# A nanobody against a Bacteroidota lipocalin-like protein

The surface covered by the binder in this study was a stretch of β-sheet and its adjoining loops, a mixture of aromatic, aliphatic, polar and charged side chains. It belonged to a lipocalin-like domain-containing protein from Bacteroidota, and the binder was a nanobody.

The target sequence: MKKHSPFIALCATLIFASCSKTTVNNDPVIGIWTSTVENNSVNQKTIKTESEWIFNDAYLGRYHQYENKDLTVQTDFSWKHEDDQYIISYPGTDFPDDIVTLVQTTLQESDGDILATREQ

The starting nanobody: QVQLVESGGGMVQPGGSLRLSCAASGFNTGNAYWSWVRRAPGKGPEWVSTISPVKDEISYADSVKGRFTISRDNAKNTLYLQMNSLKPEDTALYYCATYRTLKGKSSVHWGQGTQVTVSS

The two are predicted to dock like this:
């Protein structure tokens, strides 16, 4: 009984793996969203806070916060899109979830506050 | 609920030393600015020192440079002020304060203060 070539079995395995690929996540939230806030601290210093959310196609992301250009917060997040809302969760932190709606180029909270704007 | 409790104040002679502590509860302090602020009798608040989140960048008021040292221990959620070469002009109620901006929202918390009295 002739054995099948290992080369043929390898090619079939690769074709099957390619055919079983999941579809690409094309959610409009994917990309970089930013916010800038300036505040006077208790020590009378002006602190410019710059935040960015980087959403990827694996339902994950990266959050960065800079204070006067110094990186002060960095963490991963997960996200999901349900019922026209985005829920952003920050596992391993004391950060509350963000629940936002995508409106044109903004992510808006339920009270109308803008969390972030799409980076140009 | 965030609480800040200062301790270590007291009465000392000129040239003496004191170490102030400020213990925080109710949040992780890793992304907060910490400050010491003092109020001398009959005067408004005077900023003393600030330590930044993460990188521990430190600043001092000119009146205390070289005599005071700010530090913190994130594992204990505690801020310190080592005060050396104390002068009568250092007599004041000393407050610790935190300033934190997170995802575009700012908060400030104050302790109740600890009295430092420098007199012969």
């Amino acid at each position: 009984m002739k054995k099948h070539s290992p080369f043929i079995a390898l090619c079939a395995t690769l074709i099957f793996a390619s055919c079983s690929k999941t579809t690409v996540n094309n959610d409009p939230v994917i990309g970089i969203w930013t916010s800038t806030v300036e505040n006077n601290s208790v020590n009378q210093k002006t602190i410019k806070t710059e935040s960015e959310w980087i959403f990827n196609d694996a339902y994950l992301g990266r959050y960065h916060q800079y204070e006067n250009k110094d990186l002060t917060v960095q963490t991963d997040f997960s996200w999901k899109h349900e019922d026209d809302q985005y829920i952003i969760s920050y596992p391993g932190t004391d950060f509350p979830d963000d629940i936002v709606t995508l409106v044109q180029t903004t992510l808006q909270e339920s009270d109308g506050d803008i969390l972030a704007t799409r980076e140009q | 609920q965030v609480q800040l409790v200062e301790s270590g104040g007291g009465m000392v002679q000129p040239g003496g030393s004191l170490r102030l502590s400020c213990a925080a509860s109710g949040f992780n302090t890793g992304n907060a600015y910490w400050s010491w602020v003092r109020r001398a009798p009959g005067k408004g608040p005077e900023w003393v020192s600030t330590i930044s989140p993460v990188k521990d960048e430190i600043s001092y008021a000119d009146s205390v440079k070289g005599r005071f040292t700010i530090s913190r221990d994130n594992a204990k959620n505690t801020l310190y002020l080592q005060m050396n070469s104390l002068k009568p002009e250092d007599t004041a109620l000393y407050y610790c304060a935190t300033y934190r901006t997170l995802k575009g929202k700012s908060s400030v918390h104050w302790g109740q203060g600890t009295q430092v009295t420098v007199s012969s």

All structures and outcomes here were computed rather than measured, so real binding may differ. Residues were numbered sequentially along each chain, without an antibody scheme. Each design was made from, and compared with, the best one up to that point, the working design.

## The binding loops and the target's sheet

We began with a nanobody that could not be placed reliably on the target, so its residues had no assignable contacts. The first design combined S35Y in CDR1, S59K in CDR2, and A97V and G104L in CDR3. It was predicted to bind more weakly. Its placement was also uncertain, leaving no structural explanation.

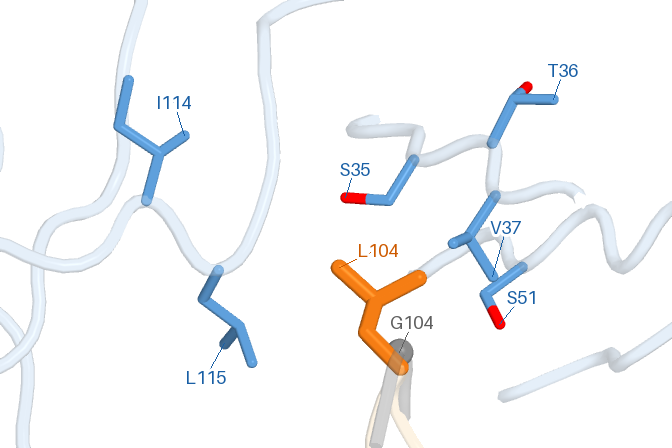
G104L near target Ser35, Val37, Ser51 and Leu115, with the old side chain gray, the new one orange and target residues blue. Dashes in these pictures mark polar contacts in a single prediction; the description keeps to bonds found in a majority of the models.

The next design introduced S35F, V54Q, R100N and G104A into the starting sequence. Predicted binding was weaker, again without a dependable pose to interpret.

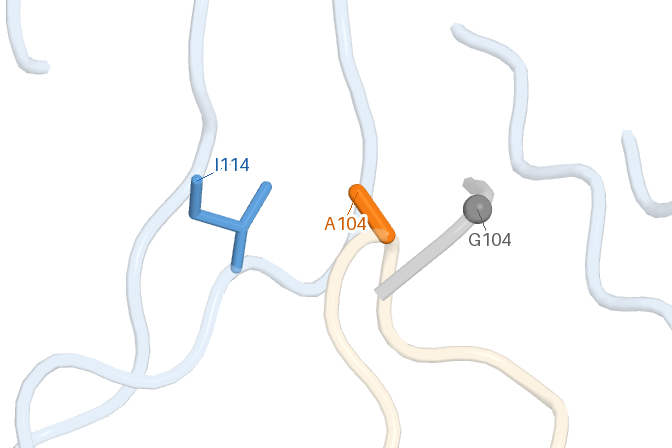
G104A near target Ile114, with the old binder laid onto the new pose.

T101V exchanged a hydroxyl for a methyl group at a CDR3 position with no established partners. This design was predicted to bind far more tightly, and it became the working design. A defined pose emerged, with Val101 against target Val37 and Thr49 and its backbone hydrogen-bonded to target Gln65. Threonine and valine have nearly the same shape, so the likely advantage was covering this patch of sheet without burying a hydroxyl.

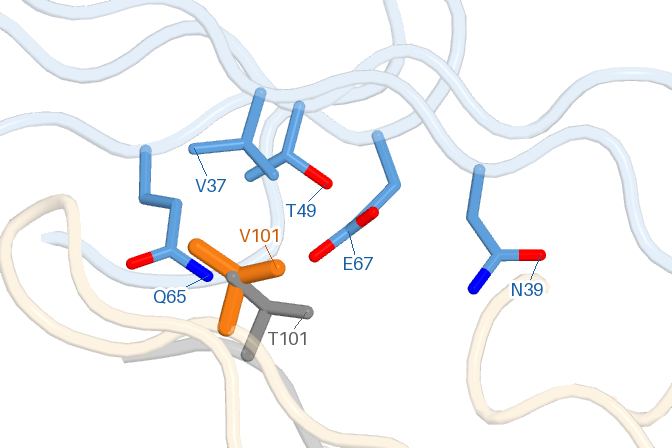
T101V among target Val37, Asn39, Thr49, Gln65 and Glu67.

Then came V54Y, L102V and G104I. Binder Val54 had rested on target Glu67 and Asp70, and Leu102 on target Phe95, while Gly104 had grazed target Ser35, Val37, Ser51, Trp53 and Tyr63. The combination was predicted to bind much more weakly. It had no reliable pose, perhaps because isoleucine crowded the sheet, although the substitutions were not separated.

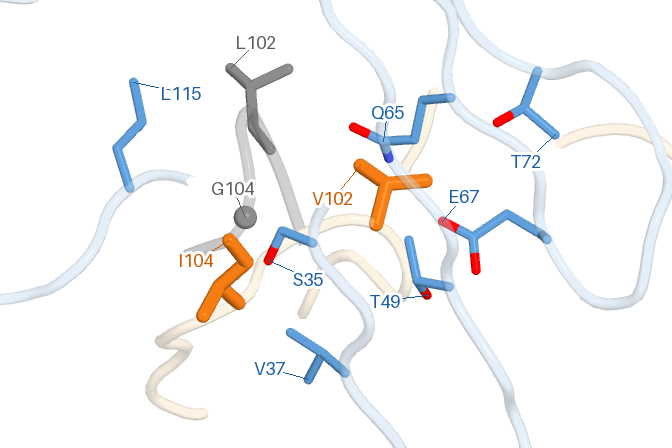
G104I and L102V laid onto the earlier pose, near target Ser35, Val37, Thr49 and Gln65.

Another design joined V54K, beside target Glu67 and Asp70, with K103R and K105N. Binder Lys103 had lain among target Trp53, Tyr63, Tyr90 and Phe95, forming a salt bridge with Asp98. Binder Lys105 had paired with target Glu109 and Asp113. Predicted binding fell sharply, and the pose became uncertain. Losing the Lys105 salt bridges was one plausible cause, but no single substitution could be blamed.

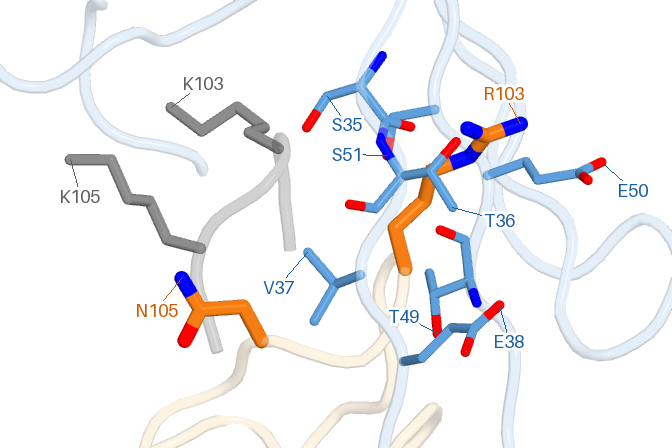
K103R and K105N laid onto the earlier pose, near target Ser35, Val37, Thr49 and Ser51.

Y99V, V101P and L102F all fell within CDR3. Tyr99 had touched target Asn39 and Ile47, Val101 had covered target Val37 and Thr49, and Leu102 had met target Phe95. This design was predicted to bind far more weakly and could not be placed with confidence. Proline restricts the backbone and lacks an amide hydrogen, so it may have disturbed the pairing with target Gln65.

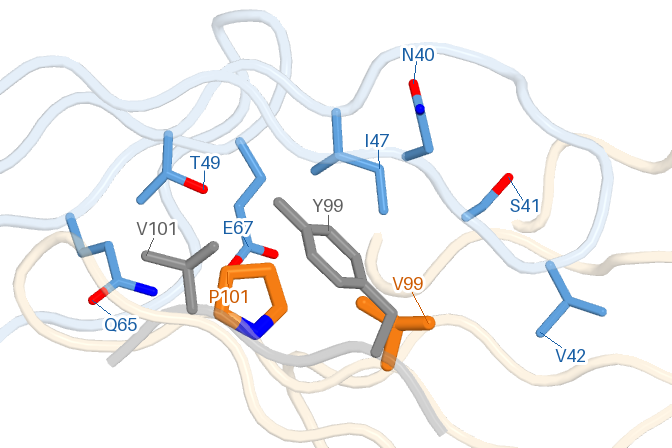
V101P and Y99V with target Val42, Ile47, Thr49 and Gln65.

## The target's Val42 loop and aromatic cluster

T50Q lengthened a CDR2 residue that had no consistent contact with the target. The result was weaker predicted binding. Gln50 brushed target Ser41, Val42 and Asn43, and some contacts appeared elsewhere, but CDR3 lost packing against target Asn39, Val37 and Phe95. Binder Glu57 also approached the like-charged target Asp70. The longer side chain may have shifted the whole nanobody.

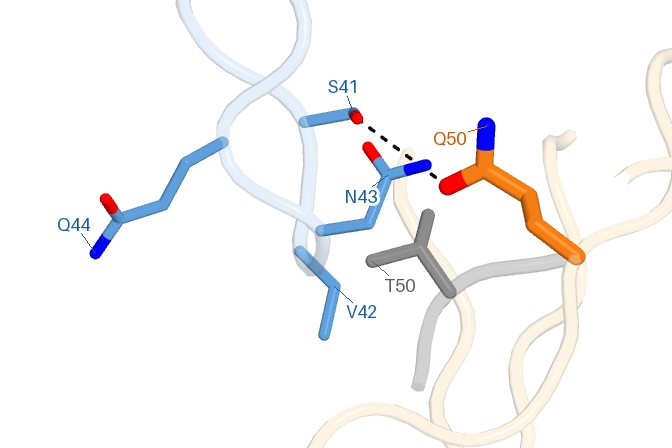
T50Q beside target Ser41, Val42, Asn43 and Gln44.

N28K, T50F and K103W came together. Binder Asn28 had only skimmed target Asp94, Thr50 had no steady partner, and Lys103 had occupied the target's aromatic cluster. The design was predicted to bind more weakly. Lys28 made no lasting contact, Phe50 met target Asn43 and Ile47, and Trp103 lay against target Tyr63, Thr75, Tyr90 and Phe95. However, position 103 lost its salt bridge to target Asp98 and its backbone hydrogen bonds to target Tyr63 and Gln65. Aromatic packing probably could not replace those interactions.

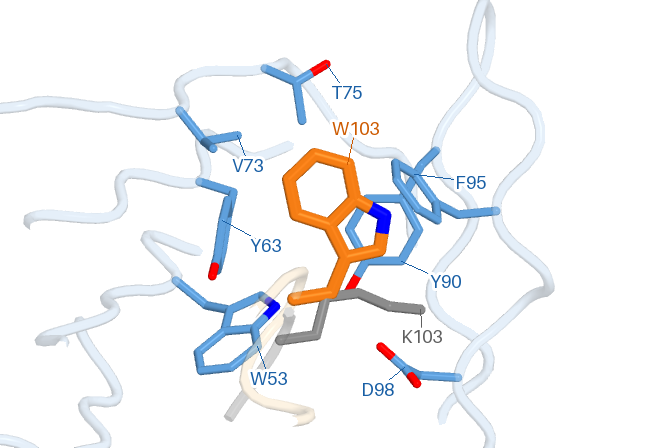
K103W among target Trp53, Tyr63, Thr75, Tyr90, Phe95 and Asp98.

G104L, on its own, replaced the glycine lying just over the sheet near target Ser35, Val37 and Ser51. Much weaker binding was predicted, with no trustworthy pose. The loop probably needed glycine's small size or its unusual backbone freedom, a reading consistent with the earlier designs that replaced it.

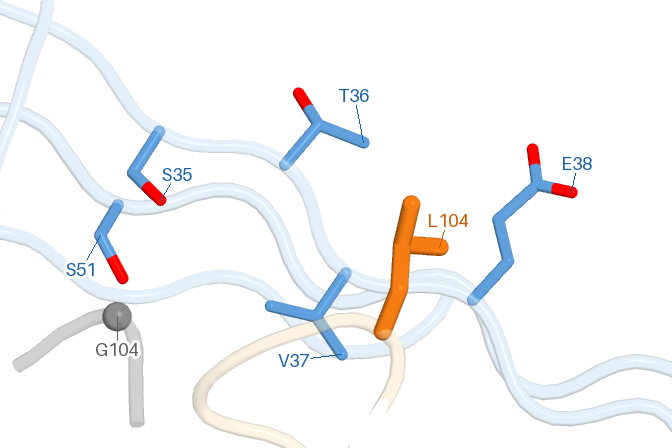
G104L laid onto the earlier pose, near target Ser35, Val37 and Ser51.

The following design carried S35I, V54I, Y99F and G104F. Binder Ser35 had lacked a regular partner, Val54 had touched target Glu67 and Asp70, Tyr99 had touched target Asn39 and Ile47, and Gly104 had skirted the sheet. It was predicted to bind far more weakly, and its position on the target was unresolved. Bulk at position 104 was again a reasonable suspect, though the other substitutions may have contributed.

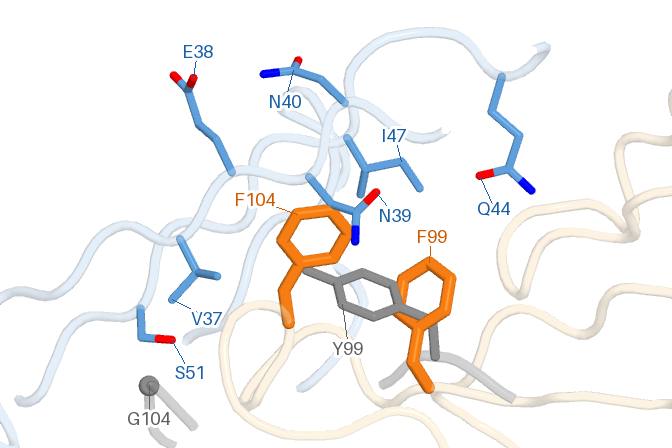
G104F and Y99F laid onto the earlier pose, near target Val37, Asn39, Ile47 and Ser51.

V101L extended the binder side chain that sat on target Val37 and Thr49. Predicted binding weakened. Leu101 kept the backbone hydrogen bond to target Gln65, but its side chain moved to target Asn39, Ile47 and Glu67, and binder Lys103 lost its packing against target Phe95. Hydrophobicity alone was apparently insufficient, and the site seemed to prefer valine's compact shape.

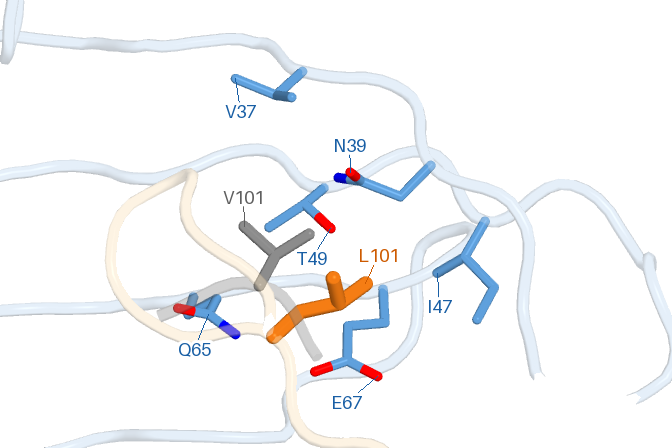
V101L with target Val37, Asn39, Ile47, Thr49, Gln65 and Glu67.

N31I, E57D, K103R and V108E spanned all three binding loops. Binder Asn31 had lightly touched target Thr72 and Val73, Glu57 and Val108 had no stable contacts, and Lys103 had reached across the aromatic cluster to target Asp98. This design was predicted to bind more tightly, and all four substitutions entered the working design.

Ile31 now rested on target Val73 and Glu108 grazed target Val42, although Asp57 sat near the like-charged target Asp70. Arg103 retained the salt bridge and the backbone hydrogen bonds to target Tyr63 and Gln65, while lying against target Trp53, Tyr90, Phe95 and Pro96. Arginine's flat, positive group suits aromatic surroundings with an acid nearby. Still, K103R had also appeared in a design predicted to be much weaker, so the gain could only be assigned to the combination.

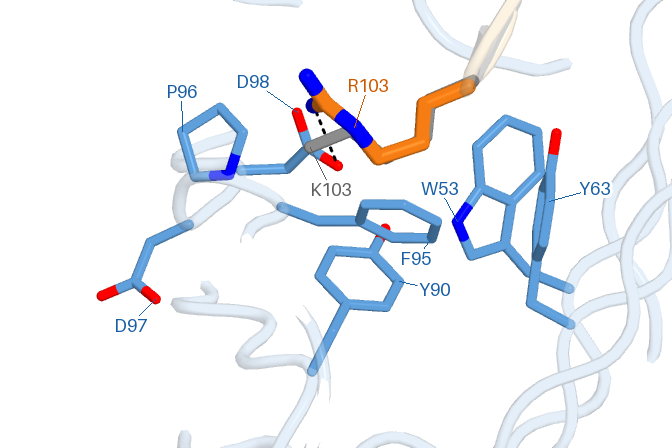
K103R among target Trp53, Tyr63, Tyr90, Phe95, Pro96 and Asp98.

## CDR2 and the near side of CDR3

V54Y, S59Y and V101I followed. In the new working design, Val54 had rested on target Thr72, Ser59 had brushed target Asn43 and Lys45, and Val101 had covered target Val37 and Thr49. The prediction was for far weaker binding. Ile101 kept valine's contacts, Tyr54 met target Glu67 and Thr72, and Tyr59 met target Val42 and Lys45. Yet binder Trp47, Thr50 and Tyr99 lost their packing against target Gln44, Asn43 and Ile47, respectively. The added bulk may have displaced that target loop.

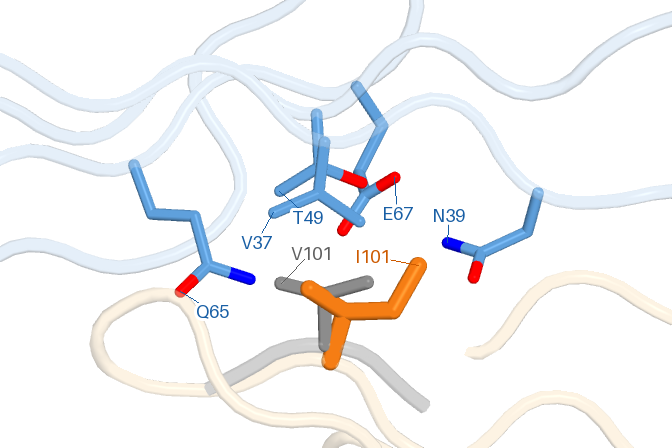
V101I with target Val37, Asn39, Thr49, Gln65 and Glu67.

Next were N28L, T50V and Y99R. Binder Asn28 had been at the edge of target Asp94, Thr50 against target Asn43, and Tyr99 across target Asn39, Val42 and Ile47. Together they were predicted to weaken binding. Leu28 found no steady partner, Val50 stayed on target Asn43, and Arg99 only grazed target Asn39 and Asn40. Binder Ile31 also left target Val73. A charged residue at 99 may have been a poor match for this partly nonpolar patch.

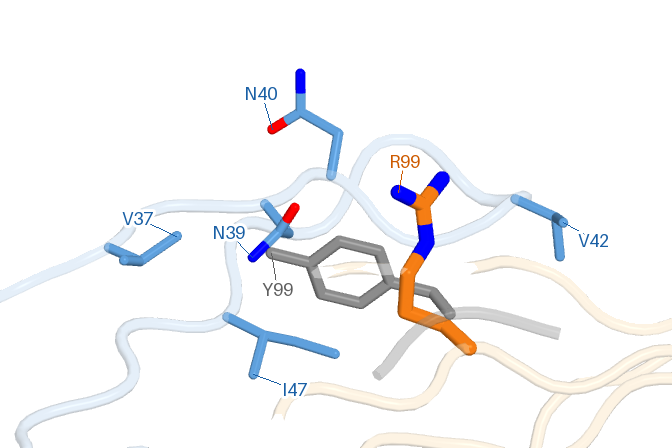
Y99R near target Asn39, Asn40, Val42 and Ile47.

Y99V alone removed the ring that had spanned target Asn39, Val42 and Ile47. The design was predicted to bind more weakly. Val99 reached only target Asn39, and a new hydrogen bond from binder Ser106 to that residue apparently did not repay the lost nonpolar packing.

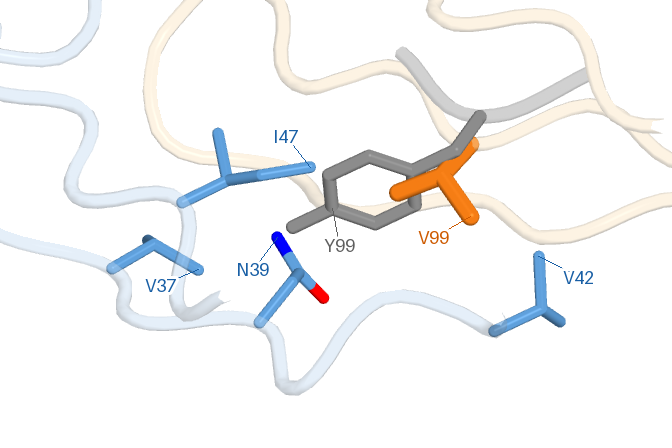
Y99V with target Val37, Asn39, Val42 and Ile47.

V54S put a small polar residue where the binder had leaned on target Thr72. Binding was computed to be weaker. Ser54 made no persistent contact, suggesting that valine's modest packing at this edge had been useful.

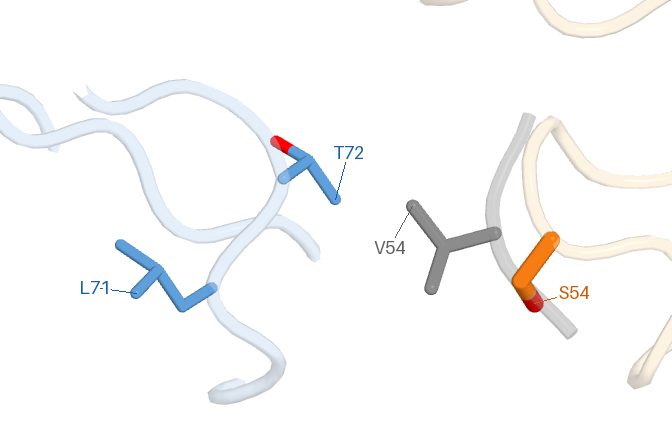
V54S beside target Leu71 and Thr72.

K55G, Y99V and R100I were then combined. Binder Lys55 had just reached target Asp70, Tyr99 had covered target Asn39, Val42 and Ile47, and Arg100 had no regular partner. Predicted to bind more tightly, this became the working design.

Val99 now touched target Val42 as well as Asn39, while neither Gly55 nor Ile100 engaged the target steadily. Elsewhere, binder Tyr33 and Ser35 gained hydrogen bonds to target Asn68 and Asn43, respectively, and binder Pro53 settled against target Thr72. Since Y99V alone had been unfavorable, one or both of its companions probably changed how the loops sat. The value of a substitution thus seemed to depend on residues outside the contact surface.

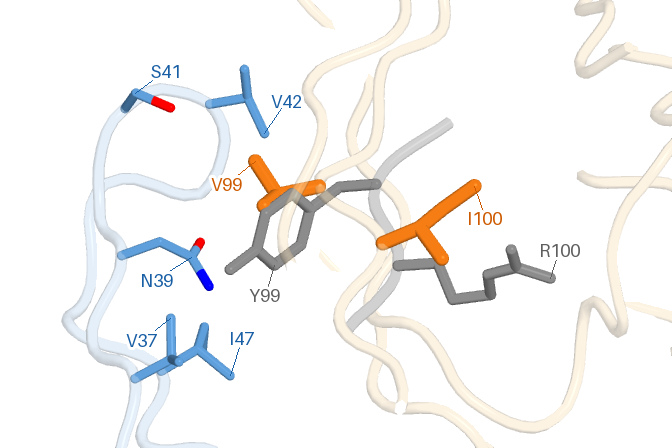
Y99V and R100I near target Val37, Asn39, Ser41, Val42 and Ile47.

L102I moved the branch point of the binder side chain resting on target Phe95. This design was predicted to bind more weakly. Ile102 still touched the same target residue, so the contacts did not explain the difference.

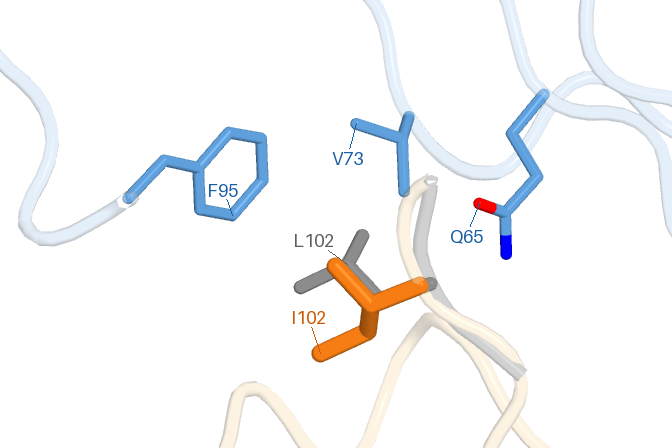
L102I with target Gln65, Val73 and Phe95.

## The interface as a whole

The best design overall carried N31I, K55G, E57D, Y99V, R100I, T101V, K103R and V108E. It was predicted to bind far more tightly than the starting nanobody, with a confidently modelled interface.

Its sequence: QVQLVESGGGMVQPGGSLRLSCAASGFNTGIAYWSWVRRAPGKGPEWVSTISPVGDDISYADSVKGRFTISRDNAKNTLYLQMNSLKPEDTALYYCATVIVLRGKSSEHWGQGTQVTVSS

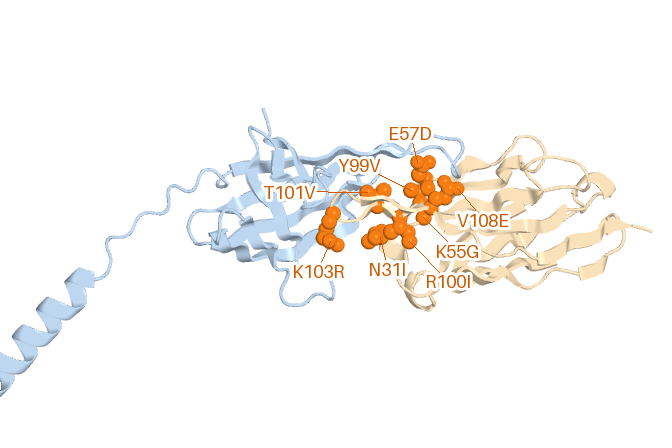
The whole final complex, with the target pale blue, the binder pale orange and side chains that differ from the start as orange spheres.

What, then, did this target want from a binder? The predictions favored a CDR3 lying close along the sheet, with backbone hydrogen bonds to target Tyr63 and Gln65. The clearest preference was for compact, nonpolar valine at binder position 101, over target Val37 and Thr49. Next to it, they favored leucine at 102 against target Phe95, a long positive side chain at 103 between the aromatic cluster and target Asp98, and glycine at 104. Binder Lys105 added salt bridges to target Asp98 and Glu109.

Around that core, the favored design held the target loop from Ser41 to Lys45 with both kinds of chemistry. Binder Trp47, Ala97, Val99 and Trp110 supplied packing, Ser35, Thr50 and Glu108 supplied hydrogen bonds, and Asp57 formed a salt bridge. Nonpolar Ile31 and Pro53 covered the region around target Thr72. Valine at 99 was favored only in company with K55G and R100I.

The predictions argued against bulk at binder position 104, a polar or larger residue at 101, isoleucine at 102, a longer side chain at 50 and serine at 54. Designs that removed the positive charge at 103 or 105 also fared worse, though always alongside other substitutions. New contacts at the rim were generally not favored when they came at the expense of existing CDR3 packing.